Researcher: The target is a histidine kinase from Betaproteobacteria.

Target sequence: MNTVKEFLASRTKALMTTSEETPVNQAVSMMVADNIHSLLVMKDDQMVGIFTDRDYVHKIVAIQRDPAELTVGDVMTKDVTTVSPDASIQDCIELMNAGKFRHLPVSEAGRVIGMISMTDVMRLLIDFHDQDIETYF

Starting minibinder sequence: NPPPLSPGEVSKEELVYLFKRFLRELEELPEEFRRRMAVNPGNAADNLYRYHVKVEEAADRFLDELEELLRRQ

Backbone model:
Amino acid sequence: MNTVKEFLASRTKALMTTSEETPVNQAVSMMVADNIHSLLVMKDDQMVGIFTDRDYVHKIVAIQRDPAELTVGDVMTKDVTTVSPDASIQDCIELMNAGKFRHLPVSEAGRVIGMISMTDVMRLLIDFHDQDIETYF
Amino acid sequence: NPPPLSPGEVSKEELVYLFKRFLRELEELPEEFRRRMAVNPGNAADNLYRYHVKVEEAADRFLDELEELLRRQ
């Protein structure tokens, strides 16, 4: 599996979304309930940001803000880099490392159609090579 | 710019080594967090932040090394 398109075709997880007005505690509860680490933030069918556990820790916990007073829009990451379905897994690694982010929305024709995370990349690299790994273990 | 890297060109042994080391670093962090909470329970927010920063640092090292490994192929 060498492209983002091939990855999306093989996965079963639904794209999880929220809005700028969602209370932070509700967004965190959604992430915990589904064991996910990011939510796409949508407004009128357009991605306007991404909210991650990193945003929560760095922008709320670290500076001791009260999450009960905050919405996703108050703390989300607005400058979101995306990838095309034709991008390689290596392209994703390079973007994640250069930008110090762990989640990449996949955009096609101006629409977000999925997400690939650092965890997904790690699973692909191991699973892609797991059949080859049997020779070593 | 160097040519695009390909996962199919990466040494299996080197990938497994990097991944196992990264997992070991991550697996140590919950116990360290529990120890900090036992010693300084009143600093819960700071302890959680420190835990998360260490997760991020481990991921940064892993991605740096992974990118370098892929470039050498």

Modeller: Every structure here, and every gain, loss or lack of change, is computed rather than measured.

Researcher: The first step is E56R, in the binder's second helix. What happens?

Modeller: It is predicted to impair binding severely. Binder Glu56 forms a salt bridge with target Arg54, whereas the variant has no reliable placement. Arginine probably turns that attraction into repulsion, and the starting design stays.

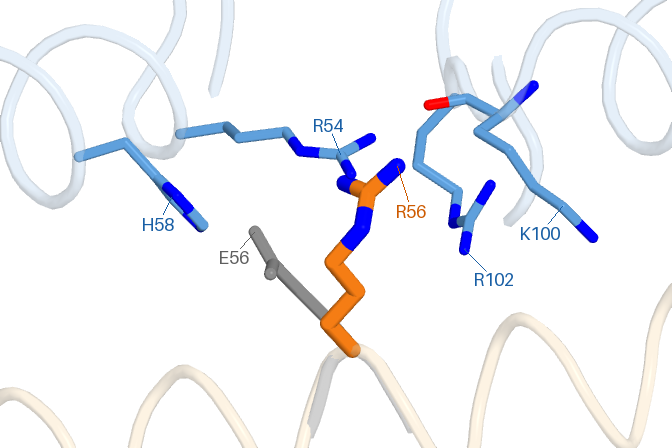
E56R overlaid on the earlier pose, with the old side chain gray, the new one orange and target Arg54, His58, Lys100 and Arg102 blue. Each close-up shows one of several predicted models, with close polar atoms joined by dashes; the text goes by what most predictions agree on, which may be fewer bonds.

Researcher: What about K20F/L48R, one substitution in each helix?

Modeller: The pair is predicted to impair binding and is dropped. Binder Lys20 originally rests against target Phe137, and binder Leu48 grazes target Val61. The variant's position is uncertain, and either substitution could be responsible.

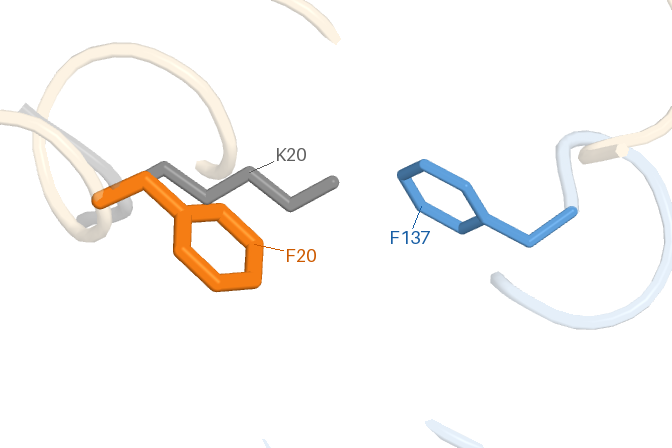
K20F overlaid on the earlier pose, beside target Phe137.

Researcher: And K12H/A59L, again one in each helix?

Modeller: This too is predicted to impair binding. Binder Lys12 has no consistent partner, while binder Ala59 sits against target Met118. Leucine might crowd that spot, but without a dependable pose or separate variants, that is conjecture.

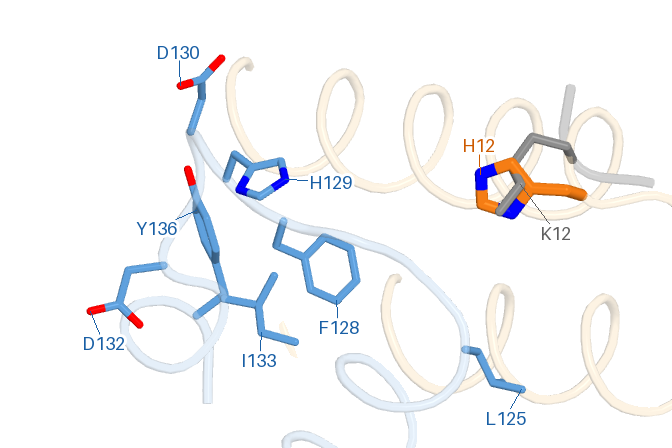
K12H near target residues including Leu125, His129 and Asp132.

Researcher: How does G8E/F19Q fare, in a loop and the first helix?

Modeller: Predicted binding is essentially unchanged, so neither is kept. Binder position 8 makes no lasting contact either way. Binder Phe19 lies against target Met122 and Ile126, and glutamine retains only Ile126, suggesting the ring is dispensable in this pose.

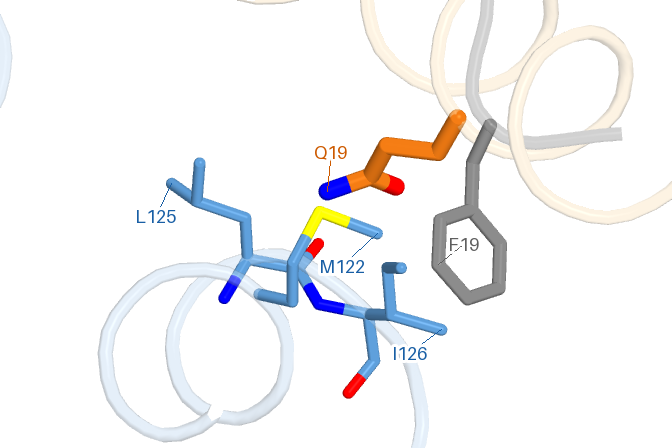
F19Q beside target Met122, Leu125 and Ile126.

Researcher: What does L48M do on its own?

Modeller: It is predicted to impair binding, so leucine stays. Binder Leu48 only brushes target Val61, and the methionine variant has no trustworthy pose. So faint a contact does not explain the loss.

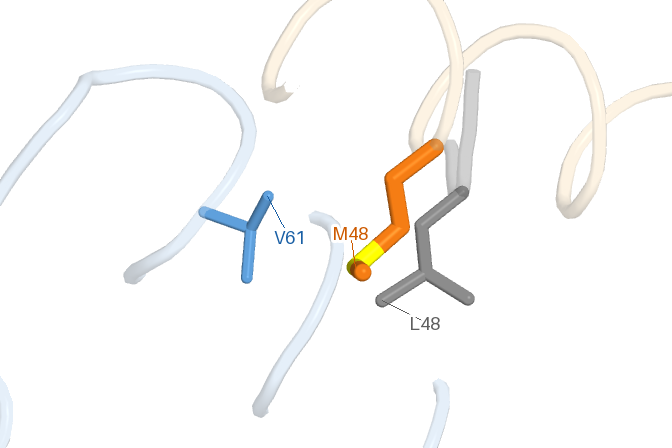
L48M beside target Val61.

Researcher: The next step is H52F/L70F, both in the second helix.

Modeller: Together they are predicted to improve binding, giving the best design so far. Binder His52 lies against target Asp53, Arg54 and Val57; in a shifted pose, phenylalanine meets target Val28, Val32, Asp53 and Tyr56. That largely nonpolar patch plausibly suits a hydrophobic ring, though neither substitution is isolated. Binder Leu70 rests on target Gln90, while its replacement only skims Gln90 and Ile93.

Binder Phe33, Leu48 and Tyr49 also gain packing against target Val32, Val28 and Val61, respectively. Binder Asp64 loses its hydrogen bond to target Asn97, and binder Glu67 escapes the like charge of target Glu94.

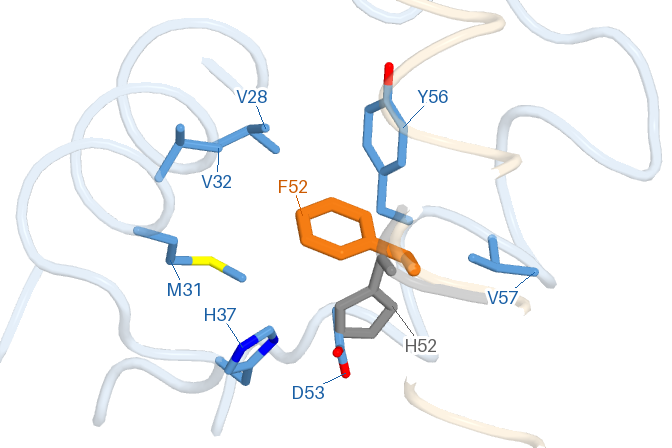
H52F with the old binder overlaid on the new pose, near target Val28, Val32, Asp53 and Tyr56.

Researcher: Building on that, what about L23V in the first helix?

Modeller: The predicted effect is neutral, and leucine remains. Binder Leu23 grazes target Arg123, whereas valine leans on target Ile126, apparently with no net benefit.

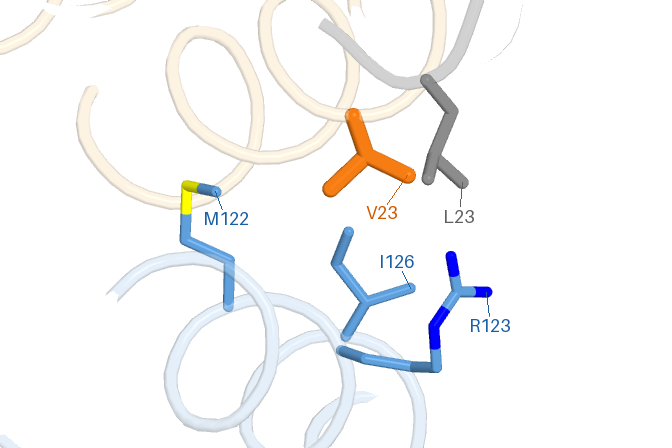
L23V among target Met122, Arg123 and Ile126.

Researcher: And Y49I, in the second helix?

Modeller: Isoleucine is predicted to improve binding and is carried forward. Binder Tyr49 contacts target Val57 and Val61; isoleucine keeps only Val61, and the pose shifts. Binder Leu23 now meets target Thr119, and binder Glu56 gains packing with target Val57 and a salt bridge to Arg102, while binder Tyr51, Val53 and Ala59 lose contacts. The smaller hydrophobic side chain may let the helices settle more favorably.

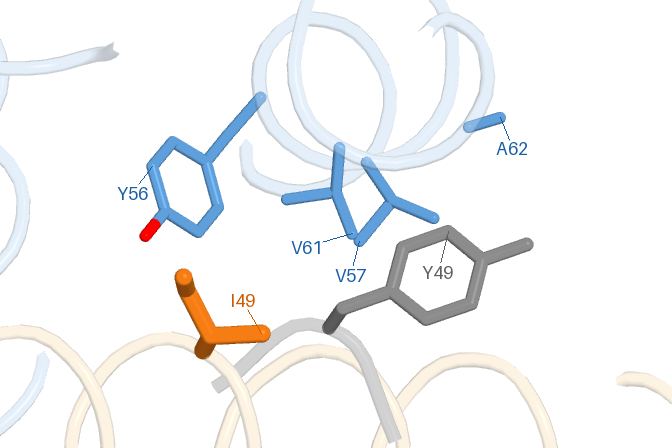
Y49I near target Tyr56, Val57, Val61 and Ala62.

Researcher: Further along that helix, what does E67A do?

Modeller: It is predicted to impair binding sharply. Binder Glu67 has no stable partner by now, while alanine touches target Asn97 in a different pose. The glutamate may influence how the binder sits, but its contacts do not account for the loss.

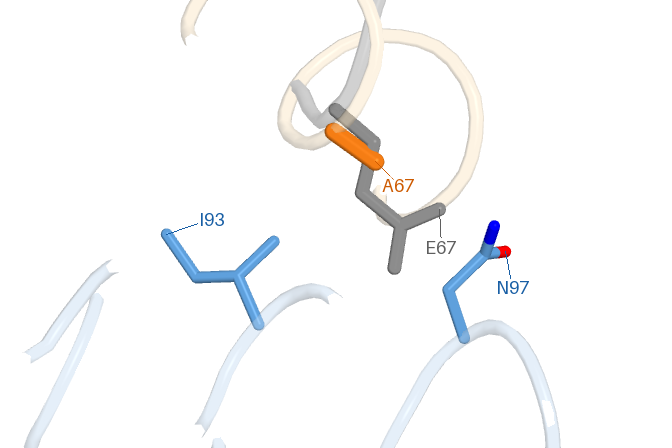
E67A with the old binder overlaid on the new pose, beside target Ile93 and Asn97.

Researcher: What happens with E56L?

Modeller: This substitution is predicted to impair binding greatly. Binder Glu56 forms salt bridges with target Arg54 and Arg102, hydrogen-bonds to His58 and touches Val57. Leucine lies against target Arg54 and Val57 but cannot make those polar bonds. The pose shifts, and new contacts, including a salt bridge from binder Asp60 to target Arg54, seemingly fail to compensate.

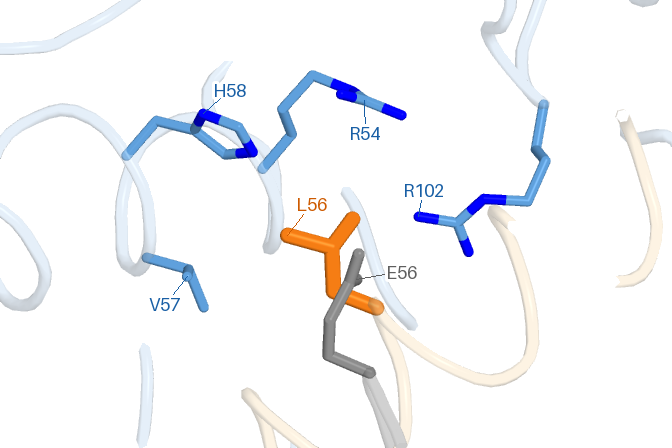
E56L among target Arg54, Val57, His58 and Arg102.

Researcher: And F22L/L63N/E67A, spanning both helices?

Modeller: The combination is predicted to impair binding heavily and is discarded. Binder position 22 keeps its contact with target Met122, binder position 63 loses a faint one with target Arg102, and binder position 67 stays unengaged. E67A is a suspect, given its earlier result, but these contacts explain little.

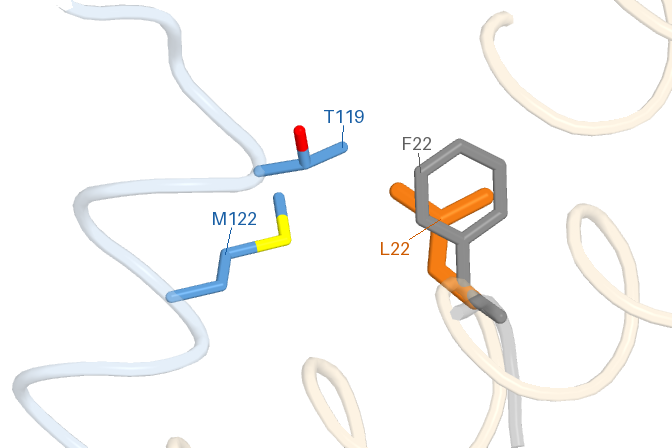
F22L beside target Thr119 and Met122.

Researcher: What about L63N alone?

Modeller: Alone, it is predicted to improve binding, and it joins the best design so far. Both side chains merely graze target Arg102, so the contacts offer no explanation. A polar residue may simply suit this lightly engaged position. Its benefit was not apparent in the preceding combination.

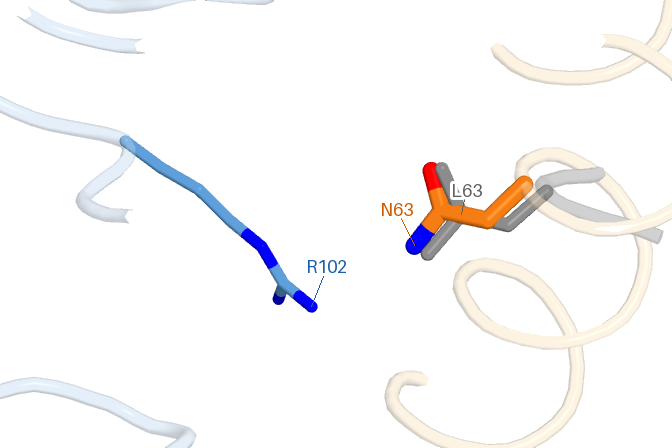
L63N beside target Arg102.

Researcher: Back in the first helix, how does K20L fare?

Modeller: Leucine there is predicted to impair binding. It preserves binder Lys20's packing against target Ile126 but forfeits the salt bridge to target Asp130, the likely cost. Binder Val16 also loses target His129, and binder Glu56 approaches the like charge of target Asp53.

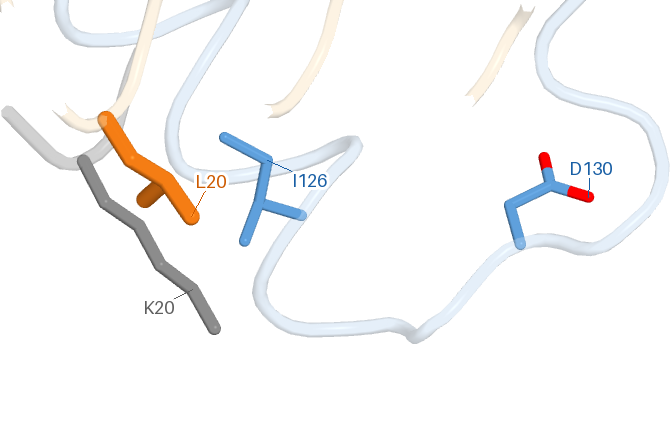
K20L beside target Ile126 and Asp130.

Researcher: Next is E27D/A59Q/D60N, across both helices.

Modeller: This step is predicted to improve binding, and all three are kept. Binder Glu27 only skims target Asn35 and Arg123, whereas the shorter aspartate makes a hydrogen bond to the former and a salt bridge to the latter. Binder Gln59 lies against target Arg102 and hydrogen-bonds to it, where alanine hardly reaches. Binder position 60 has no regular partner either way.

Elsewhere, binder Leu48 gains target Asn25, and binder Glu56 loses its salt bridge to target Arg102. The new polar bonds plausibly help, but no single substitution can be credited.

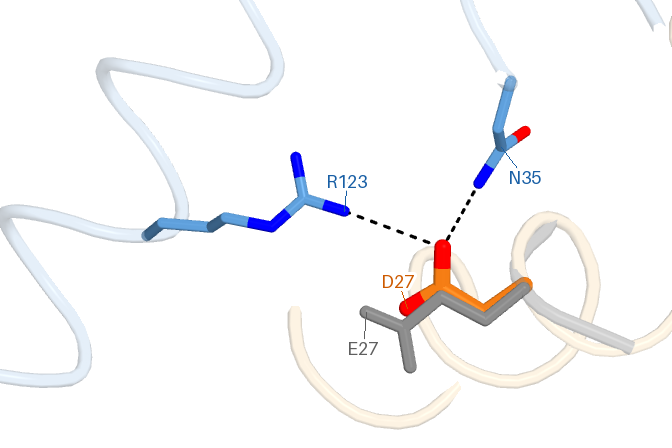
E27D beside target Asn35 and Arg123.

Researcher: What does A45L do in the second helix?

Modeller: It is predicted to impair binding, so alanine stays. Binder Ala45 lightly touches target Asn25 and Tyr56. Leucine reaches target Pro67 instead, while binder Leu48 loses target Asn25, suggesting that the added bulk disturbs neighboring packing.

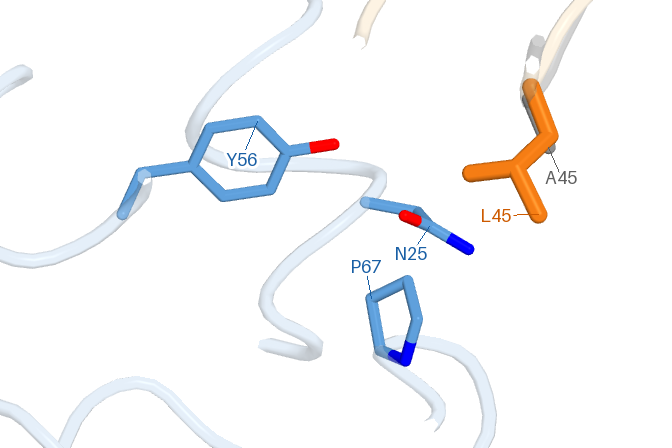
A45L near target Asn25, Tyr56 and Pro67.

Researcher: And K20R?

Modeller: Binding is predicted to hold steady, and lysine is retained. Both side chains lie against target Ile126 and form a salt bridge with target Asp130. Alongside K20L, this suggests that positive charge is what matters here.

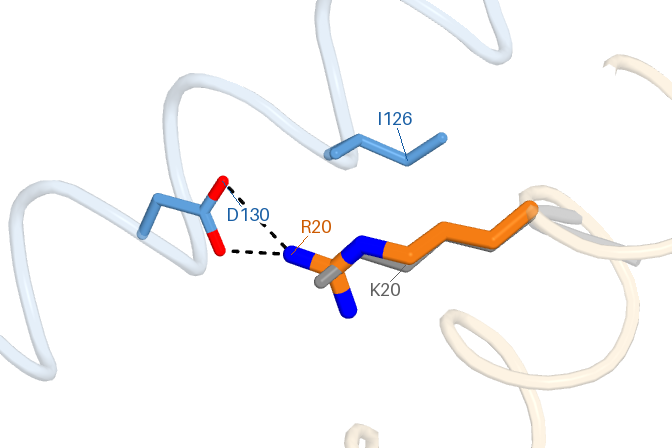
K20R beside target Ile126 and Asp130.

Researcher: What about F33L, in the first helix?

Modeller: The change is predicted to impair binding and is dropped. Leucine still meets target Val32, as binder Phe33 does. However, binder Asp27 and Pro30 lose their hydrogen bond and packing with target Asn35, and binder Leu48 loses target Asn25. A new hydrogen bond from binder Gln59 to target Asp53 appears insufficient. The larger ring may hold its neighbors in place.

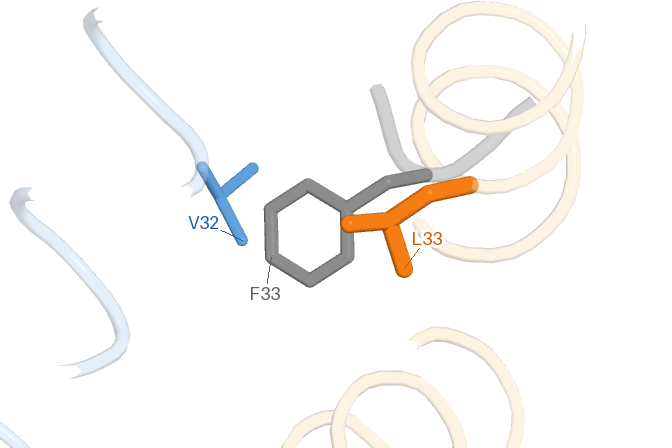
F33L beside target Val32.

Researcher: How does L26I/P30I/F52Y fare, with substitutions in both helices?

Modeller: It is predicted to impair binding drastically. Binder position 26 remains marginal, keeping only a faint contact with target His37, while binder Ile30 just brushes target Val32 and Asn35, where proline sits against Asn35. Binder Tyr52 hydrogen-bonds to the backbone of target Val28 and Val32 but loses phenylalanine's packing with Met31 and Val32. Binder Asp27 also loses its bonds to target Asn35 and Arg123, although binder Leu48 and Glu56 gain contacts. The hydroxyl may fit this nonpolar patch poorly, but the substitutions cannot be separated.

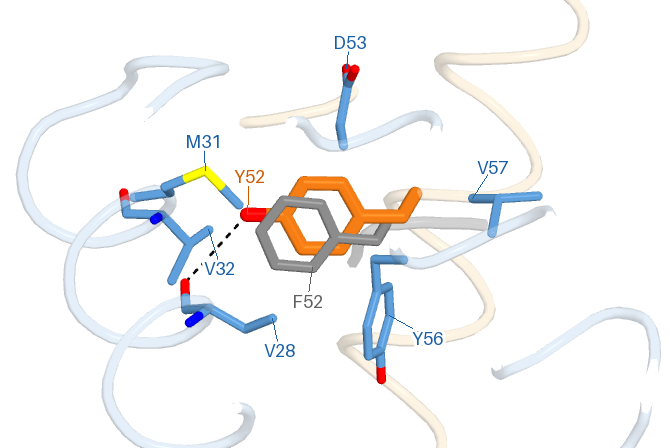
F52Y among target Val28, Met31, Val32, Asp53 and Tyr56.

Researcher: Which design is best overall?

Modeller: The one carrying E27D/Y49I/H52F/A59Q/D60N/L63N/L70F. It is predicted to bind far better than the start, with a confidently modelled interface.

Final sequence: NPPPLSPGEVSKEELVYLFKRFLRELDELPEEFRRRMAVNPGNAADNLIRYFVKVEEAQNRFNDELEELFRRQ

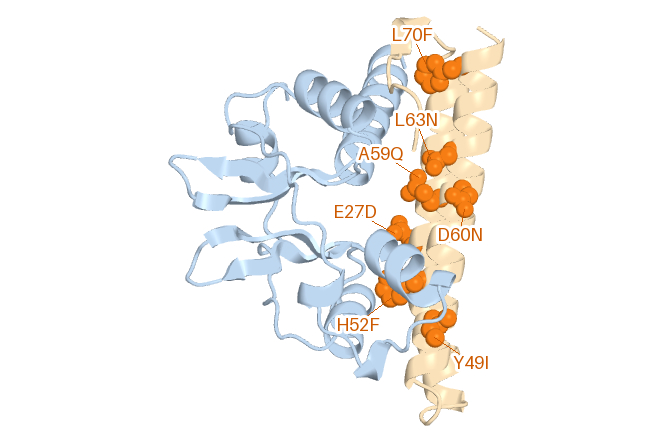
The final complex, with the target pale blue, the binder pale orange and side chains that differ from the start as orange spheres.

Researcher: What does this target want from a binder?

Modeller: The predictions favor hydrophobic cover over two areas. Binder Phe19, Phe22, Leu23 and Phe62 gather around target Met122. Binder Phe33, Leu48 and Phe52 cover the patch around target Val28 and Val32, with binder Ile49 against target Val61.

They also favor matched polar partners: a positive side chain at binder position 20 for target Asp130, binder Asp27 for target Asn35 and Arg123, binder Glu56 for target His58, and binder Gln59 for target Arg102. Binder Asn63 and Glu67 are preferred for reasons the contacts leave unclear.

On the binder, they argue against arginine or leucine at 56, leucine at 20, 33 or 45, methionine at 48 and alanine at 67. Even a substitution that keeps its own packing can cost its neighbors their contacts.